# Reshaping a nanobody interface on a DUF86 protein

A glutamine projects from a helix of the target, a DUF86 domain-containing protein from Cyanophyceae, and meets both CDR1 and CDR3 of the starting nanobody.

Target: MPSREFELRIQDMLTEIEVVEDTVKDLNFETFAQNQQALRVILYGLAVIGEAVAKTIDELETQDSNIPWRQIRGLRNMVIHEYFRVDLVLIWQTIQEDLPMLKESLLHIQNNLRDTK

Starting nanobody: QVQLQESGGGLVQAGGSLRLSCAASGRIFIGFVMGWFRKAPGKEREFVAAILWSNGSTYYADSVKGRFAFSRDNAKNTVYLQMNSLKPEDTAVYYCVADEEGSIDDLRAGRYNYWGQGTQVTVSS

A model of the two together, with the target as the first chain:
Amino acid sequence: MPSREFELRIQDMLTEIEVVEDTVKDLNFETFAQNQQALRVILYGLAVIGEAVAKTIDELETQDSNIPWRQIRGLRNMVIHEYFRVDLVLIWQTIQEDLPMLKESLLHIQNNLRDTK
Amino acid sequence: QVQLQESGGGLVQAGGSLRLSCAASGRIFIGFVMGWFRKAPGKEREFVAAILWSNGSTYYADSVKGRFAFSRDNAKNTVYLQMNSLKPEDTAVYYCVADEEGSIDDLRAGRYNYWGQGTQVTVSS
């Protein structure tokens, strides 16, 4: 049975994804690329997601084996070591394509946990 | 799960050039790191080069620096190792390697989650 801590980590990740989505909702790539404060918020959010995955990865892999959780955990290292030099096109692509897929998996996991209570 | 497939090895005379390719299957996230190791008969395996997916930064072993150039093609999930000025000492099986968590130090130490099958490079004297 997943722990209370696991459920809280799922919610933390969902919260950070929503913060990132809100930060970019009125931007396009060109305005994003010129917005240093938005980039800092986004990189922080990605690092928090990576850390939350690191803390819960064994259960996450049990709950959804199709998500590349190990690569998502790697976001933490990327932000710590590379964020000033990160390819902005790839950051934008991560936000537009990868975060929605991750959000759907986390919502599904969260709903399944509620259904088993 | 990521699978790695090397190509481009072969036989070349000293001073010649070869280009190795490594295609990654599956979803590649921004924090991914790819690299090359090589294993010659009677020698320990040796780090050759690494590239960060996040920004294209490259790192080389001293023995190949200035002769090899490592690059990526994000659209094809593929990396390329251009090997110029090849020497008989470059003869080895070259392995594409990868690490999910973006650690150059782990790649240099030979700690990586994914290995290719290897491609033979033979440099005749």

That glutamine is Q71, with each chain numbered sequentially. All structures and outcomes here are predictions, untested by experiment. Each step mutates the reference, the best design so far. Mutated residues belong to the nanobody, and the partners they touch belong to the target.

## Step 1: N55K and E100R

N55 in CDR2 hydrogen-bonds to E82, while E100 in CDR3 rests against R70 and Q71. The pair comes out behind in the prediction and is dropped. No reliable pose emerges, though an arginine beside target R70 may be repelled.

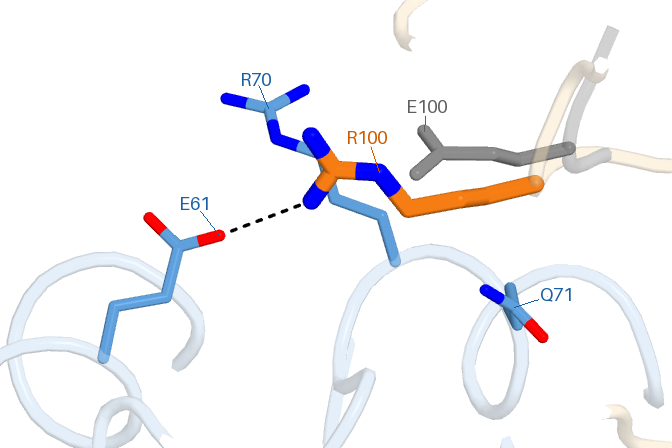
E100R near target R70 and Q71, with the old side chain gray, the new one orange and target residues blue. These views use one predicted model apiece and draw its polar contacts as dashes; only those that persist from model to model count as bonds in the text.

## Step 2: F29G and N55D

F29 in CDR1 lies against P68, Q71, I72 and D98, and N55 bonds to E82. Predicted binding is about the same, so the reference stays. G29 only grazes the target, while D55 touches V86 and bonds to the H81 backbone, possibly offsetting any loss.

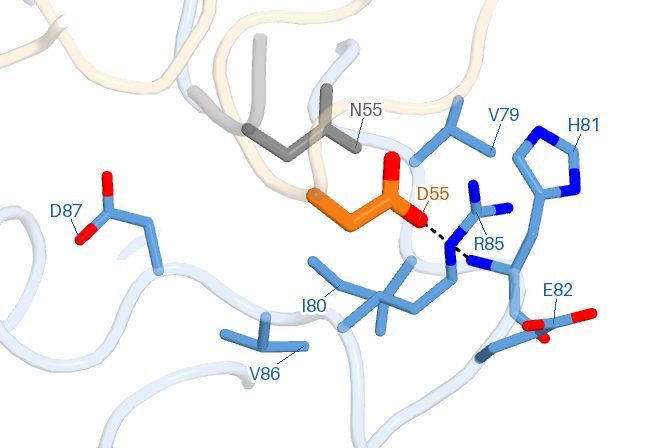
N55D among target H81, E82 and V86.

## Step 3: Y59H and E101F

Y59 in CDR2 has no steady partner, whereas E101 in CDR3 forms a salt bridge with R73. The variant underperforms in silico and is discarded. Its placement is uncertain, but losing that bridge is a plausible cost.

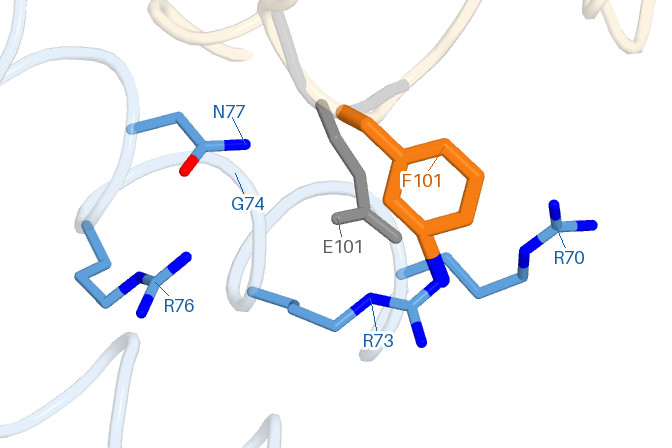
E101F beside target R73, G74 and N77.

## Step 4: F32Y and R108I

F32 in CDR1 leans on Q71, and R108 in CDR3 makes no lasting contact. The prediction is level, and neither mutation is kept. Y32 gains a hydrogen bond to Q71, but nanobody R27 and F29 lose their backbone bonds to it, suggesting an even trade.

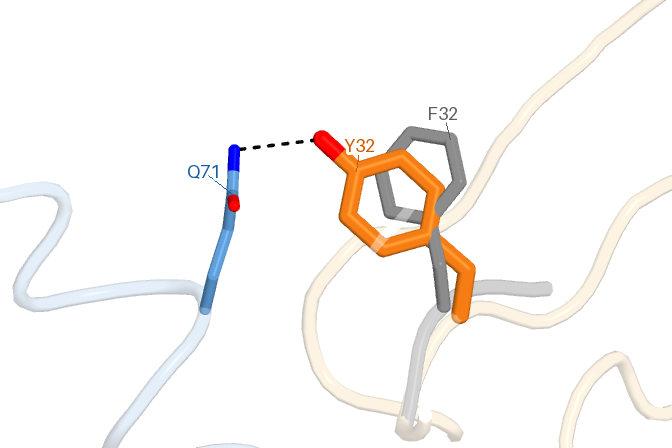
F32Y next to target Q71.

## Step 5: F29K, N55W and E100Q

F29 and E100 both touch Q71, and N55 bonds to E82. This variant is expected to be a weaker binder and is set aside. Without a dependable pose, contacts cannot show which mutation is responsible.

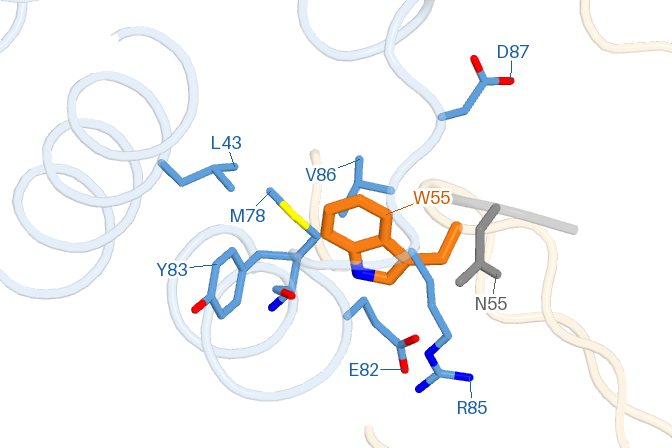
N55W, laid onto the earlier design's pose, near target M78, E82 and R85.

## Step 6: F29H and I30V

F29 covers the area around Q71, and its neighbor I30 meets hydrophobic V86, L90 and I91. Predicted binding is weaker, so the reference holds. No clear pose forms, perhaps because both replacements offer less nonpolar surface.

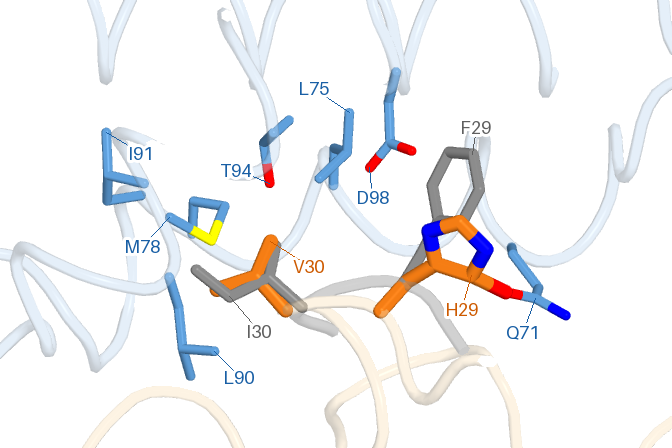
F29H and I30V with target Q71, L90, I91 and D98.

## Step 7: N55S

N55, the partner of target E82, now changes alone. Serine comes out ahead in the prediction and enters the reference. It keeps the E82 hydrogen bond and also touches R85, while nanobody E100 gains a salt bridge with R70. A shorter polar side chain probably fits this charged spot more easily.

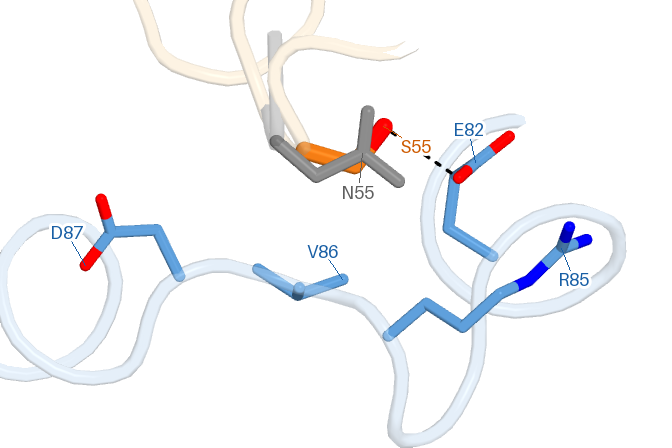
N55S beside target E82 and R85.

## Step 8: S57G

S57 in CDR2 only brushes E82. The prediction hardly moves, and serine stays. Glycine just skims R85, so this position seems peripheral.

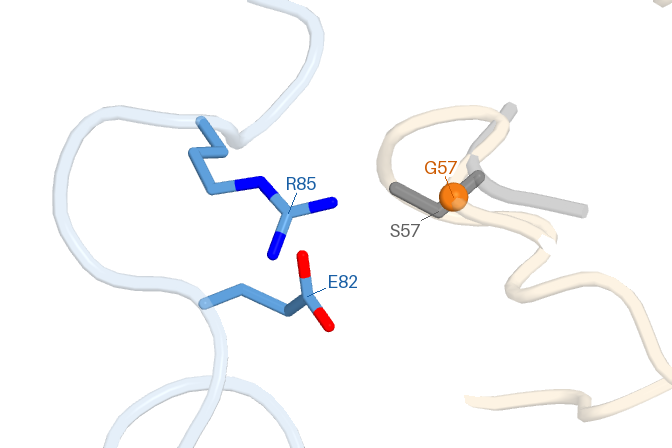
S57G near target E82 and R85.

## Step 9: L52Y and S54T

In CDR2, L52 rests on E82, while S54 touches M78 and shares a backbone hydrogen bond with D87. In silico the pair underperforms, and it is dropped. The pose is unresolved, though a bulky tyrosine or a branched threonine could crowd the loop.

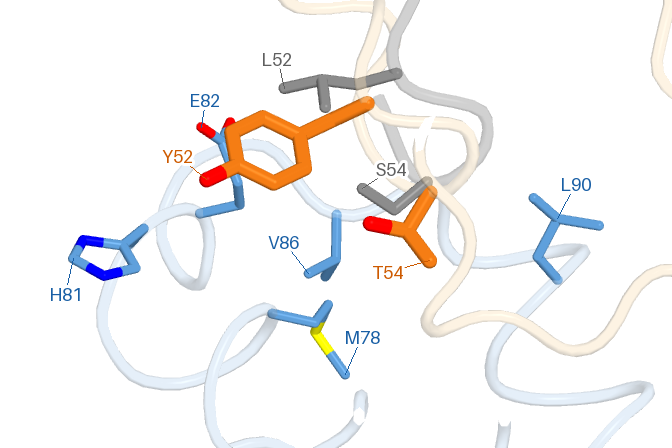
L52Y and S54T with target M78, H81 and E82.

## Step 10: F29G

F29 now contacts Q71, I72, L75 and D98. Removing its ring leaves predicted binding essentially unchanged, and the reference stands. The backbones of G29 and nanobody R27 gain hydrogen bonds to Q71, which may repay the lost packing.

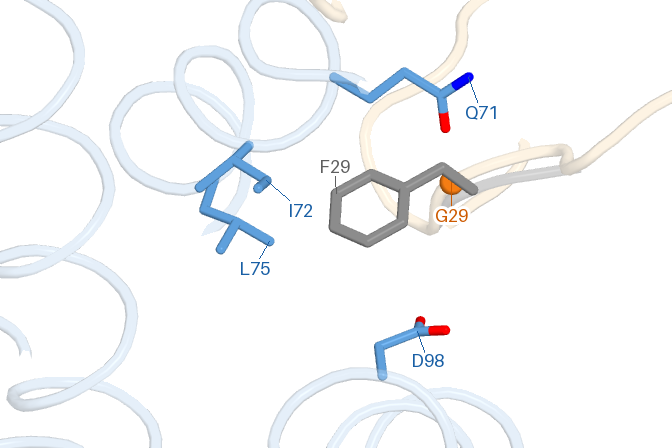
F29G beside target Q71, I72, L75 and D98.

## Step 11: G102F and S103W

Neither G102 nor S103 in CDR3 holds a steady contact. The aromatic pair outperforms the reference in silico and is carried forward. F102 settles against M78 and H81, its backbone bonding to N77. W103 also meets N77, and nanobody I104 reaches H81. Covering more surface probably helps, although neither mutation can be credited alone.

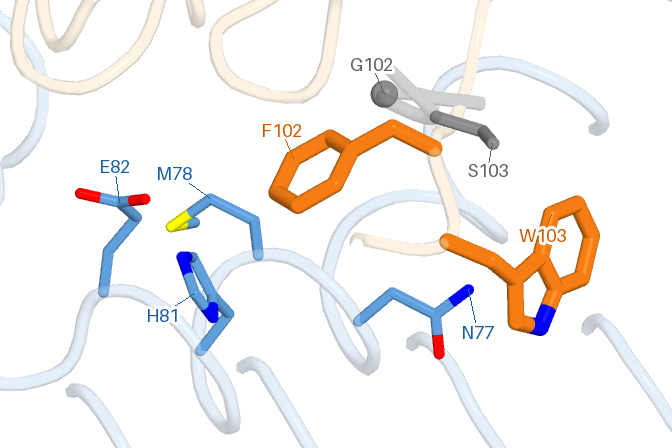
G102F and S103W with target N77, M78 and H81.

## Step 12: F29L

The ring of F29 spans Q71, I72, L75, T94 and D98. With leucine, predicted binding is stronger, and the reference is updated. L29 touches P68, Q71 and D98, and its backbone and that of nanobody R27 bond to Q71. Leucine seems to allow the bonds seen with glycine while retaining useful packing.

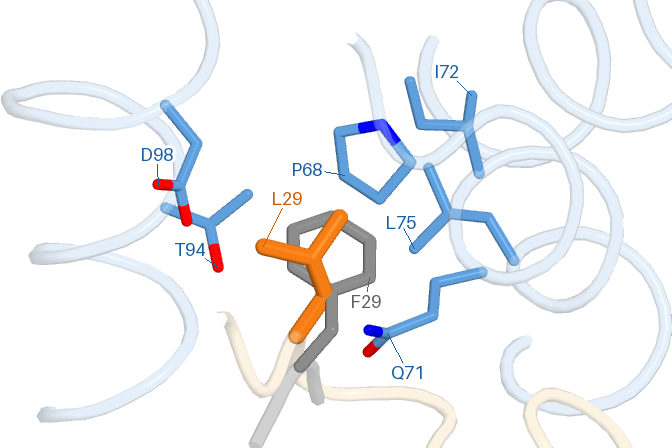
F29L among target P68, Q71 and D98.

## Step 13: W103L and Y112D

W103 lies against N77, while Y112, also in CDR3, has no regular partner. The variant is expected to be a stronger binder and becomes the reference. L103 scarcely reaches N77, and D112 makes no steady contact. The backbone bond to N77 passes from nanobody F102 to E101, which also meets R70. The loop may sit better, but the contacts do not clearly explain the gain.

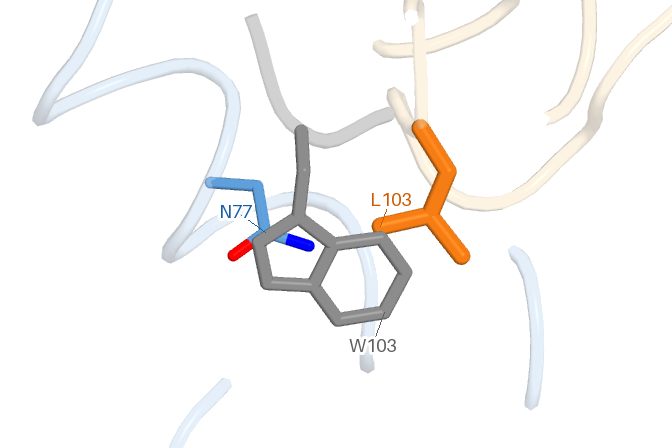
W103L next to target N77.

## Step 14: F32L, V33D and S54F

F32 leans on Q71, V33 in CDR1 has no steady partner, and S54 touches M78 and bonds to E82 and D87. The trio comes out ahead in the prediction and is kept.

F54 preserves the D87 backbone bond and nestles among L75, M78, L90 and I91. L32 nearly loses Q71, D33 sits near the like charge of E82, and nanobody R27 trades its D98 salt bridge for one with E61. Burying the ring plausibly outweighs the apparent drawbacks, though no variant isolates it.

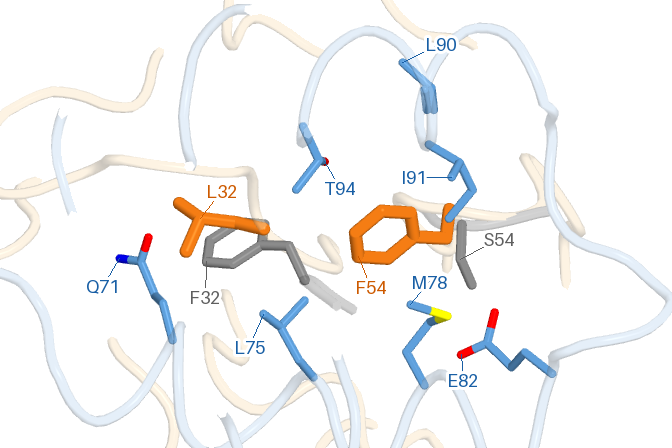
S54F and F32L with target Q71, L75, M78, L90 and I91.

## Step 15: I30P, E101K and F102L

By now I30 contacts I72, L75 and D98, with a backbone bond to Q71. E101 pairs with R70 and R73, and F102 covers G74 and M78. Predicted binding is far weaker, and the mutations are rejected. No trustworthy pose remains. Proline cannot donate a backbone hydrogen bond and lysine would face arginines, so either could contribute, as could the lost ring.

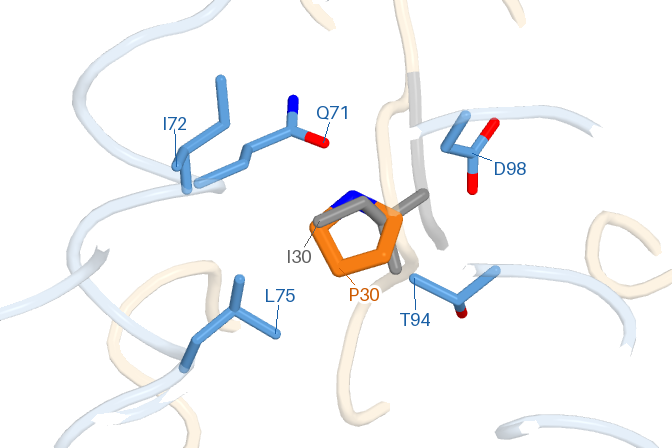
I30P near target Q71, I72 and L75.

## Step 16: L29N and I30Y

L29 touches P68, D98 and M101, and I30 sits against I72, L75 and D98. The pair comes out far behind in the prediction and is discarded. Both positions keep backbone bonds to Q71, but N29 loses D98 and M101, and Y30 loses I72 despite new contacts with Q71 and T94. Nanobody F54 also leaves L90. Added polar bonds apparently cannot replace the nonpolar fit.

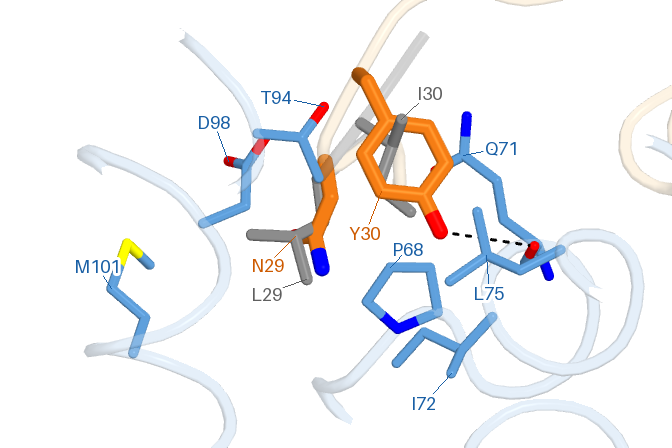
L29N and I30Y among target P68, Q71, I72 and M101.

## Step 17: F54I, E100A and L103A

F54 occupies the hydrophobic patch, E100 bonds to R70 and Q71, and L103 rests on N77. This variant underperforms by a wide margin in silico, leaving the reference in place. I54 exchanges L75 and L90 for E82 and V86, A100 merely touches Q71, and A103 loses its contact. The cost may be shared between poorer packing and lost polar bonds.

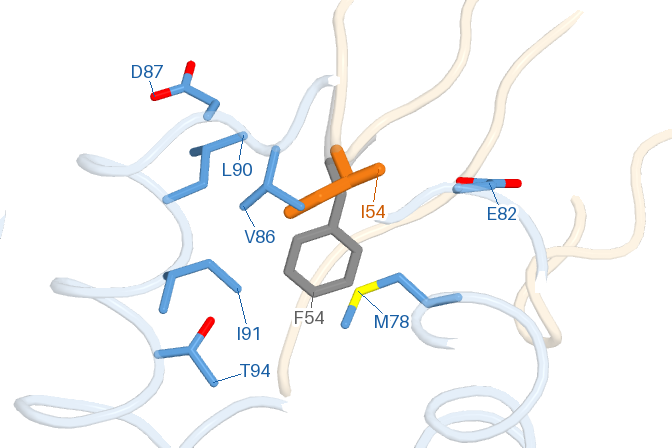
F54I with target M78, V86, L90 and I91.

## The final design

The best design is the reference from step 14, carrying F29L, F32L, V33D, S54F, N55S, G102F, S103L and Y112D. Its interface is modelled with confidence, and its predicted binding is far stronger than that of the starting nanobody.

Final nanobody: QVQLQESGGGLVQAGGSLRLSCAASGRILIGLDMGWFRKAPGKEREFVAAILWFSGSTYYADSVKGRFAFSRDNAKNTVYLQMNSLKPEDTAVYYCVADEEFLIDDLRAGRDNYWGQGTQVTVSS

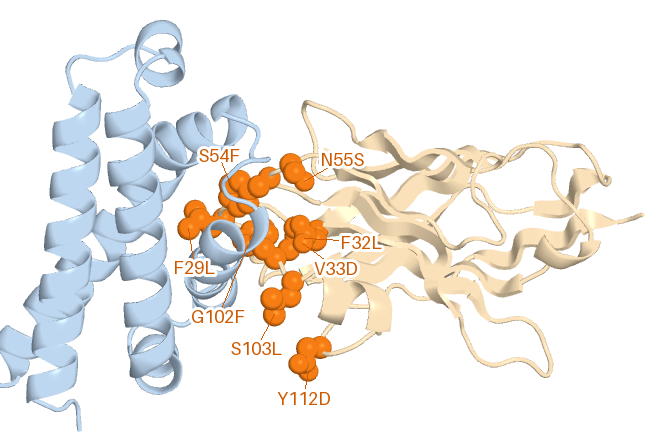
The final complex, with the target pale blue, the nanobody pale orange and side chains that differ from the start as orange spheres.

## What this target wants

The predictions favor a CDR1 that holds target Q71 through backbone hydrogen bonds from positions 27, 29 and 30. Medium-sized aliphatic side chains suit 29 and 30, while R27 pairs with target E61.

In CDR2, they favor an aromatic ring at 54 against target L75, M78, L90 and I91, with a small polar residue at 55. In CDR3, they favor glutamates at 100 and 101 facing target R70 and R73, followed by a ring at 102 over target M78.

Changes to avoid, with the caution that each appears only in combination, include polar replacements at 29, departures from isoleucine at 30, large residues at 55, threonine or isoleucine at 54, and loss of the negative charges at 100 and 101.